Questions on a minibinder against the FMN reductase NtaB

The surface this binder covers is a mixed one: a greasy pocket lined by strands and a helix, a loop rich in proline and small residues, and several arginines around the edges. It belongs to FMN reductase (NADH) NtaB from Gammaproteobacteria, and the binder is a 94-residue minibinder. Model-built interfaces were scored to predict every effect on binding, so structures and outcomes alike are computed, not measured.

Target sequence: MATATALPMHDDTTIDPQALRNALGCFATGVTIVTTRGEDGSPVGLTVNSFSSVSLEPPLVLWSLVRRSPSRAAFERATHFTVNVLTTGQRDLSQRFATARPDKFEGVRWWAGAGGAPVIEGCLAHFQCRQALRYDGGDHDIFLGRVEDFDASPAGEPLVFVTGRYHQARPADGPDKTA

Starting binder sequence: NELEERLEKLKEELKEIVDEYVDDEELKEFFKDDIDELVAYAIEEADYEEEDFLNKLINEVLDSFVDMMDFYGYNVEGADLGGMSIKELRELYQ

The two are predicted to dock like this:
């Protein structure tokens, strides 16, 4: 396990948590559901917008999980997790998995992937990962995964998250046609 | 009973936070429904044999609520609301 060394900070810095959260929300992301298995074999999953690529050789990705999450124990123990990249048609699924409700997986079609981690039907892409390392990220744990298998199905449009709201992507090469 | 009354009050306080903070009406209703189910599930899953089960039950509910709100861009733990704050709710059940 690697831990980043804390940088010296001036004690006179007062950061408004809501203002920081709002500013962070300006960075548009996709939306994912990260899944694994609990100790009892039950499926575990939650909506995450912190997914990022890290490396192609070796093939690495990361995501972060708030340390208070009820799912933390499952992901800490897990040998594998799946990153399920969502389409615009999966907005309701995103909302459901952003909660701690016990019935998240009810009615959800999924299959066991690497290490048993659920692979959710209908996603834009999947990255089936072995957990490689875990880093201390302050109030989050950062999970680094080594991709063992993946697929992409660009039949749908990616679900976008920015300013705390769901959006659709559109090509950036279209000029602004308003006057 | 006292436990049920406290949990109903907790649900009401959390719904007030949603009403004051969330500006999307569809999302408001979704969060309010989630609060009801979260509390109901926490009651069913609590380990009543644990010495400090009520404190653990309440903090589990509050942590889940805070995490949900944080995903949608609301830092409710530091909110200055007219009602009880999350910090005050955590301390009330210590």
């Amino acid at each position: 396990m690697a831990t980043a060394t804390a940088l010296p900070m001036h004690d006179d810095t007062t950061i408004d948590p809501q203002a920081l959260r709002n500013a962070l929300g300006c960075f548009a992301t996709g939306v994912t559901i990260v899944t694994t298995r609990g100790e009892d074999g039950s499926p575990v999953g939650l909506t995450v917008n912190s997914f990022s690529s890290v490396s192609l050789e070796p093939p690495l990705v990361l995501w972060s999980l708030v340390r208070r999450s009820p799912s933390r124990a499952a992901f800490e123990r897990a040998t594998h997790f799946t990153v399920n990249v969502l389409t615009t048609g999966q907005r309701d699924l995103s909302q459901r998995f952003a909660t701690a409700r016990p019935d998240k997986f009810e009615g959800v079609r999924w299959w066991a992937g690497a290490g048993g981690a659920p692979v959710i039907e209908g996603c834009l892409a999947h990255f089936q990962c072995r957990q490689a390392l875990r880093y201390d990220g302050g109030d989050h744990d950062i999970f680094l995964g080594r991709v063992e298998d993946f697929d992409a199905s660009p039949a749908g449009e990616p679900l976008v998250f920015v300013t705390g709201r769901y959006h659709q992507a559109r090509p950036a090469d279209g000029p602004d046609k308003t006057a | 009973n006292e436990l049920e009354e406290r949990l109903e009050k907790l649900k009401e306080e959390l719904k007030e936070i949603v009403d004051e903070y969330v500006d999307d009406e569809e999302l408001k209703e979704f969060f309010k429904d989630d609060i009801d189910e979260l509390v109901a599930y926490a009651i069913e899953e609590a380990d009543y044999e644990e010495e400090d089960f009520l404190n653990k039950l309440i903090n589990e509910v509050l942590d889940s609520f805070v995490d949900m709100m944080d995903f949608y861009g609301y830092n409710v733990e530091g909110a200055d609301l007219g009602g009880m704050s999350i910090k005050e709710l955590r301390e009330l059940y210590q």

In the starting model, two binder helices do most of the work. On the second helix, E26 forms a salt bridge with the target's R91, D34 and E37 with its R101, and Y41 rests on its P102. On the third, D63 pairs with the target's R68 and D70 with its R21, while F71 fills the pocket formed by T47, N49, A98 and F161. Just beyond that helix, the backbones of the binder's G73 and N75 hydrogen-bond to the target's Q18. Each round below tests one or more swaps on the parent sequence, meaning the best design so far.

What would you expect L27R and F71K, made together, to do to the strength of binding, if anything?
Prediction: probably weaken it, by a large margin. The parent sequence stays as it was. F71 sits in the pocket near the end of the third helix; L27, on the second, only grazes the target's Q95. The model finds no reliable placement for the variant, so its new contacts are unknown. A likely reason is that lysine brings charge into a greasy pocket, though the share due to L27R can't be separated.

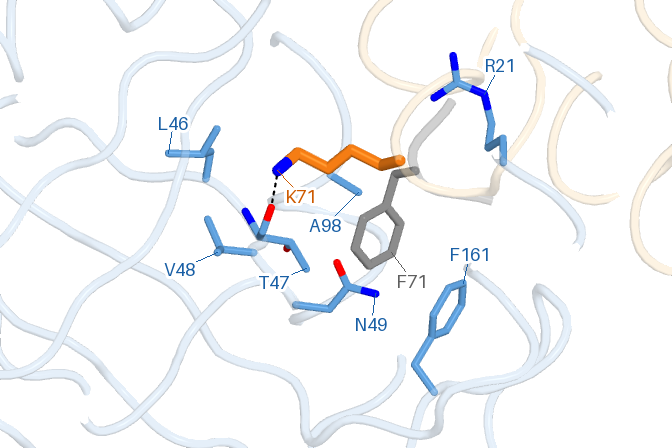
F71K on the binder, with the old side chain gray, the new one orange and the target's R21, L46, T47, V48, N49, A98 and F161 blue. In every panel, a dashed line is a polar contact in that particular model; a bond that most other predictions lack is treated as absent in the text.

Gain, loss or no change from F71L alone?
Prediction: loss, and a large one, so the parent sequence is kept. Here the swap stands by itself, and leucine is still greasy. Phenylalanine touches the target's T47, N49, A98 and F161; with leucine, the modelled pose can't be trusted. The inference is that greasiness alone isn't enough, and that this pocket wants the larger, flat aromatic ring.

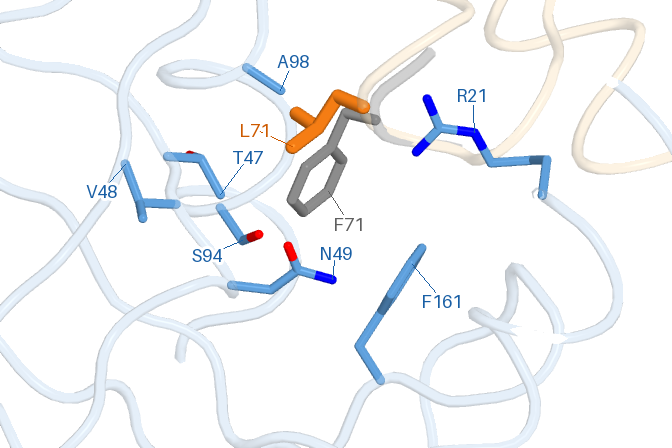
F71L on the binder, with the target's R21, T47, V48, N49, S94, A98 and F161.

After Y41F, F71P and Y72A together, does binding to the target go down?
Prediction: yes, far down, and the parent sequence is unchanged. Y72, beside F71, touches the target's A98, F161 and Y166 and hydrogen-bonds to Y166; alanine is too small to replace that. Proline also removes the ring at position 71. Either could plausibly do the harm, but no dependable pose emerges and the three swaps can't be told apart. Y41F, at the target's P102, remains unjudged.

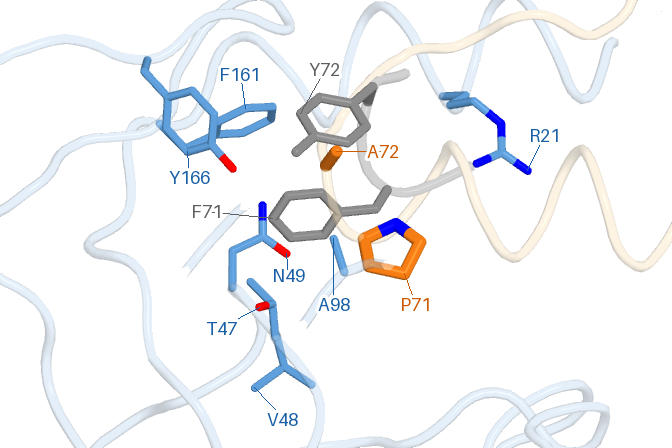
F71P and Y72A on the binder, with the target's R21, T47, V48, N49, A98, F161 and Y166.

Is it true that Y41K would leave binding unaffected?
Prediction: no, binding would drop, so the parent sequence stays. Y41 lies on the second helix, with its ring against the target's P102. Rings and prolines tend to pair well, and lysine offers a flexible charged chain instead. That is the probable reason, although the variant's own contacts can't be read from an uncertain model.

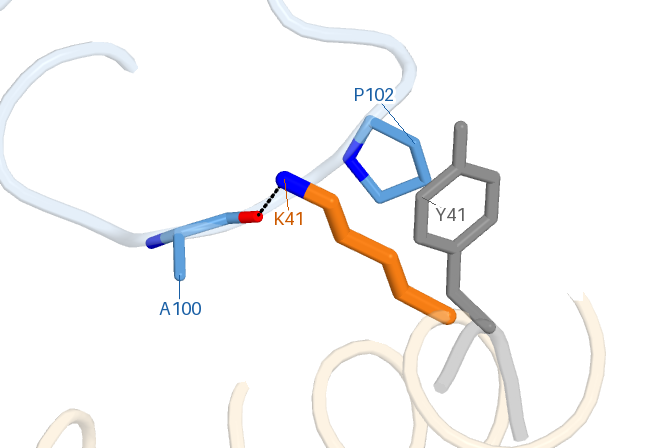
Y41K on the binder, with the target's A100 and P102.

Does D63E leave binding intact?
Prediction: no, it impairs binding, and the parent sequence carries on. D63, on the third helix, holds the target's R68 through a salt bridge. Glutamate keeps the negative charge and is only slightly longer, so charge can't be the whole story. The extra length may suit this spot poorly, but with no settled pose that is a guess.

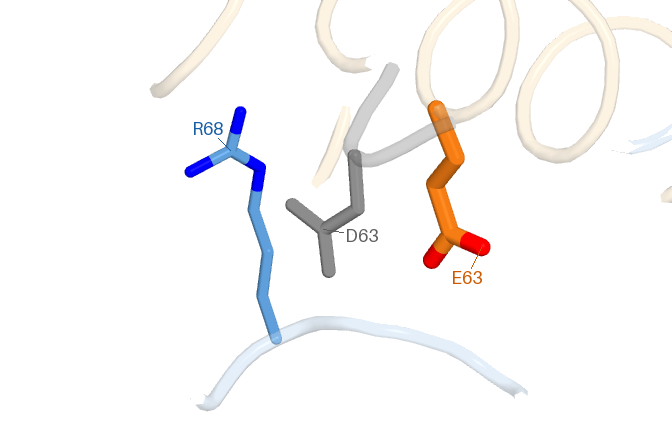
D63E on the binder, with the target's R68.

Should I expect Y41E, D63E and F71E together to boost binding?
Prediction: no, expect a steep decline; the parent sequence stands. The three swaps hit the proline contact, the R68 salt bridge and the greasy pocket at once. Glutamate at 71 would put a negative charge where a ring sat, a plausible source of trouble. The model gives no firm pose, and the trio can't show how much each swap costs.

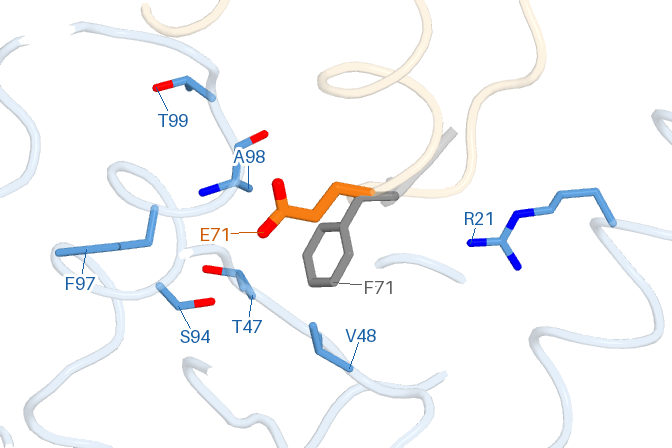
F71E on the binder, laid onto the earlier design's pose, with the target's R21, T47, V48, S94, F97, A98 and T99.

What do you expect E37Y and D67E, made together, to do to the strength of binding?
Prediction: probably strengthen it, and both swaps join the parent sequence. E37, on the second helix, paired with the target's R101 but sat near its D103, a like charge. Y37 instead touches R101 and P102 and hydrogen-bonds to D103. On the third helix, E67 gains contact and a hydrogen bond with S69, which D67 hardly reached. Relief of the repulsion may help, but the pair shares the credit.

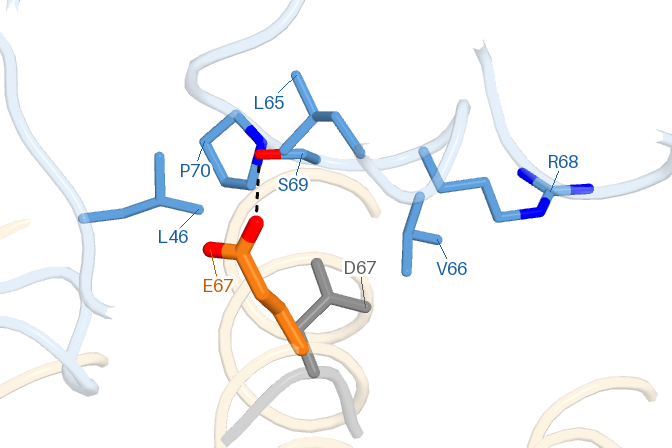
D67E on the binder, with the target's L46, L65, V66, R68, S69 and P70.

F71W, Y72F and R90L together: gain, loss or no change?
Prediction: loss, again large, and none of the three is kept. Tryptophan is aromatic but bulkier than phenylalanine, and may overfill the pocket. Y72F gives up the hydroxyl and with it the hydrogen bond to the target's Y166. R90L removes a positive charge near the target's R68, yet this doesn't rescue the set. The model offers no clear pose, so blame can't be divided.

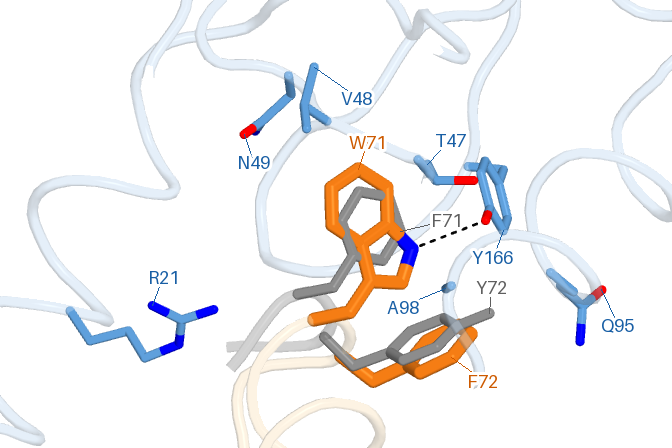
F71W and Y72F on the binder, with the target's R21, T47, V48, N49, Q95, A98 and Y166.

After N59Y, is binding to the target going down?
Prediction: yes, a long way down, and the parent sequence is retained. N59 is on the third helix and makes no steady contact with the target, so no lost contact accounts for the result. The variant has no believable pose either. The cause stays open.

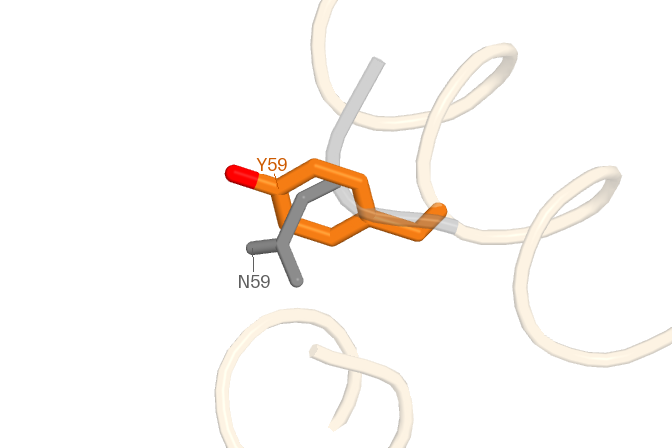
N59Y on the binder, where no target residue is close enough to be drawn.

Is it true that D34V would leave binding to the target unaffected?
Prediction: no, binding would drop, and D34 stays in the parent sequence. This position faces the target's T99 from the second helix. Valine still touches T99, but its side chain can't hydrogen-bond, which may be the weakness beside a polar threonine. The salt bridge between the binder's D63 and the target's R68 also disappears from the model.

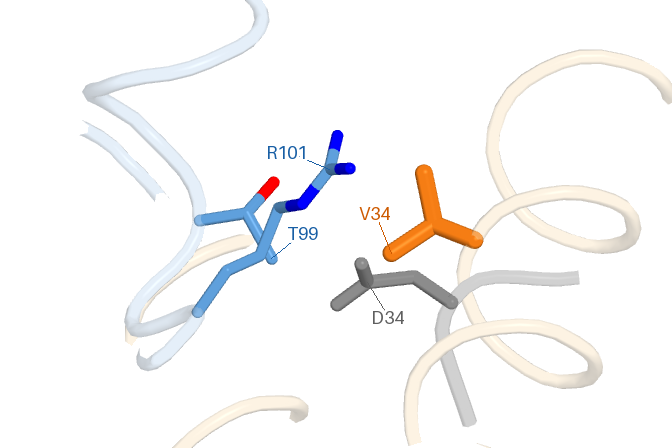
D34V on the binder, with the target's T99 and R101.

Does L38I leave binding intact?
Prediction: yes, and it improves it, so I38 enters the parent sequence. L38, on the second helix, only brushed the target's A100. Isoleucine, equally greasy but branched differently, rests on T99, and the binder's Y41 now also touches A100 and R101. A slightly better fit is the likely reason.

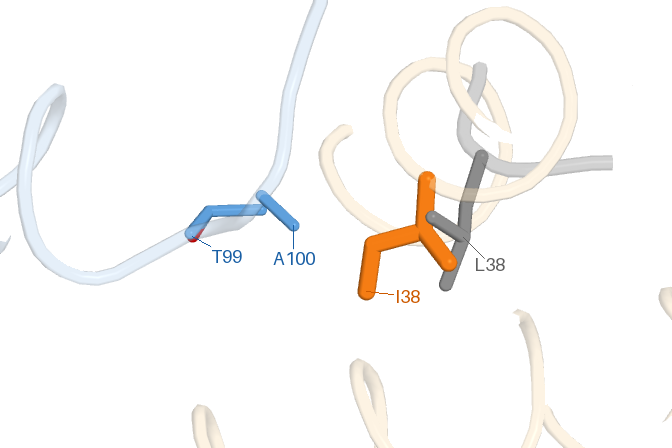
L38I on the binder, with the target's T99 and A100.

Should I expect D34S to boost binding?
Prediction: yes, a boost is likely, and S34 is carried forward. Serine keeps both the contact and the hydrogen bond that D34 makes with the target's T99. It is smaller and uncharged, which may suit this spot better. Since valine is uncharged too, losing the charge isn't enough by itself; staying polar seems to matter. One contact, between the binder's F71 and the target's A98, is lost.

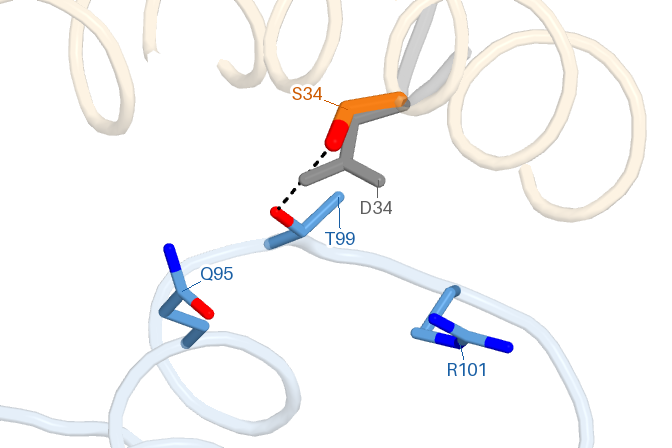
D34S on the binder, with the target's Q95, T99 and R101.

What would E44Q do to the strength of binding, if anything?
Prediction: probably nothing, so E44 remains. It sits further along the second helix, against the target's P102. Glutamine is close in size but neutral, and it makes only slight contact with that proline. The modelled binding holds level anyway, which suggests that this contact adds little.

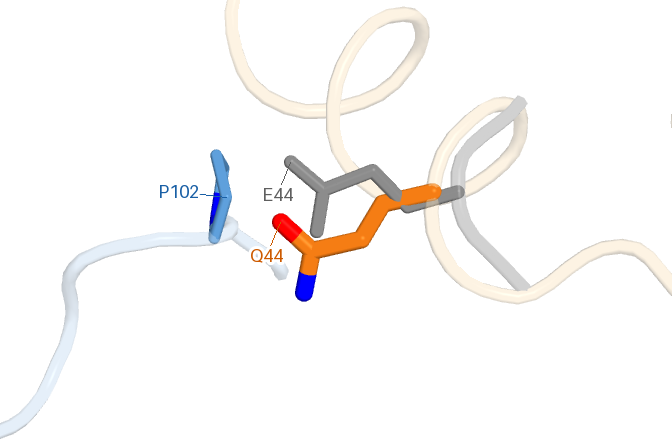
E44Q on the binder, with the target's P102.

Gain, loss or no change from L27H, Y37H and E60L together?
Prediction: gain, and all three swaps are kept. H27 still touches the target's R165 and adds a hydrogen bond to the backbone of G164. H37 keeps the contact with R101 that Y37 had. On the third helix, L60 now rests on P70, where a greasy side chain plausibly suits a proline better than a charged one. The binder's Y74 loses its hydrogen bond to R165. Which swap matters most is unresolved.

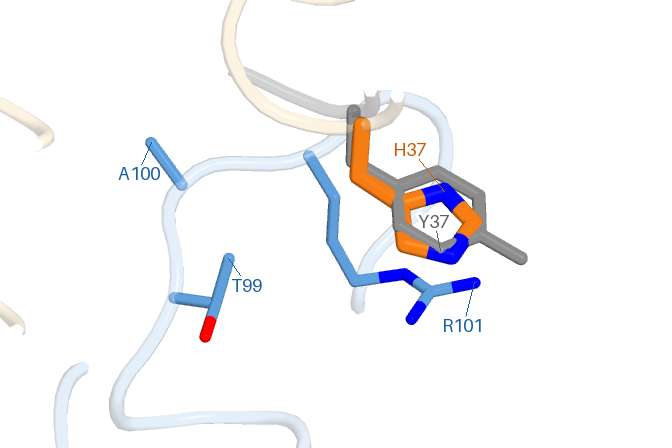
Y37H on the binder, with the target's T99, A100 and R101.

After Y41P, does binding to the target go down?
Prediction: yes, it goes down, and Y41 stays. By now Y41 touches the target's P70, A100, R101 and P102; proline keeps only P102. Contacts of the binder's S34 with T99 and of I38 with A100 vanish as well. Proline fits poorly inside a helix, so a disturbed second helix is a reasonable inference.

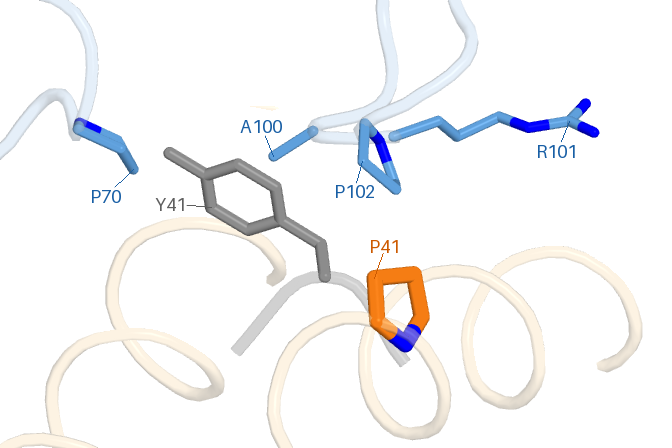
Y41P on the binder, with the target's P70, A100, R101 and P102.

The best design overall is therefore the parent sequence that came out of the L27H, Y37H and E60L round. It is predicted to bind far better than the start, through a confidently modelled interface, and it carries L27H, D34S, E37H, L38I, E60L and D67E.

Final binder sequence: NELEERLEKLKEELKEIVDEYVDDEEHKEFFKDSIDHIVAYAIEEADYEEEDFLNKLINLVLDSFVEMMDFYGYNVEGADLGGMSIKELRELYQ

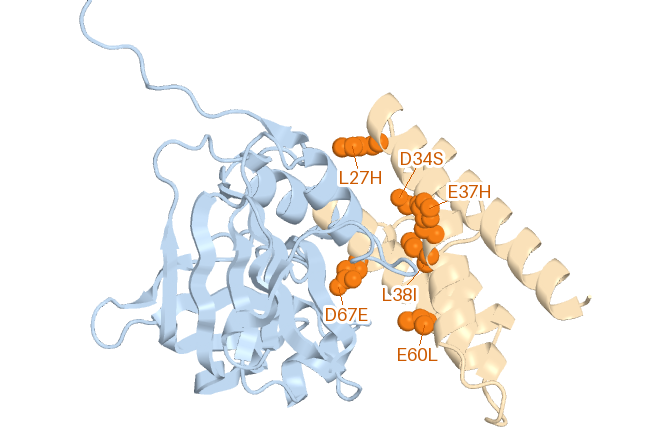
The whole final complex, with the target pale blue, the binder pale orange and the side chains that differ from the start as orange spheres.

What does this target want from a binder? The predictions favor a phenylalanine at 71 for the greasy pocket around T47, V48, N49 and F161: leucine alone fails badly, and lysine, glutamate, proline and tryptophan all appear in failing sets. They favor a tyrosine at 41 against the loop from P70 to P102, where lysine and proline each lose; phenylalanine and glutamate were never tested alone there. At 63, facing R68, aspartate is preferred even to glutamate.

Facing T99, position 34 favors a small polar side chain such as serine over valine, and 38 favors isoleucine. An aromatic side chain at 37 beside R101, histidine at 27, leucine at 60 near P70 and glutamate at 67 near S69 all look promising, but each came with other swaps. Y72, D70 and the backbones of G73 and N75 make contacts worth keeping, though no round tests them alone. Position 44 tolerates change. What to avoid is charge in the pocket, proline within the contact helices, and the tyrosine swap at N59, whose predicted cost remains unexplained.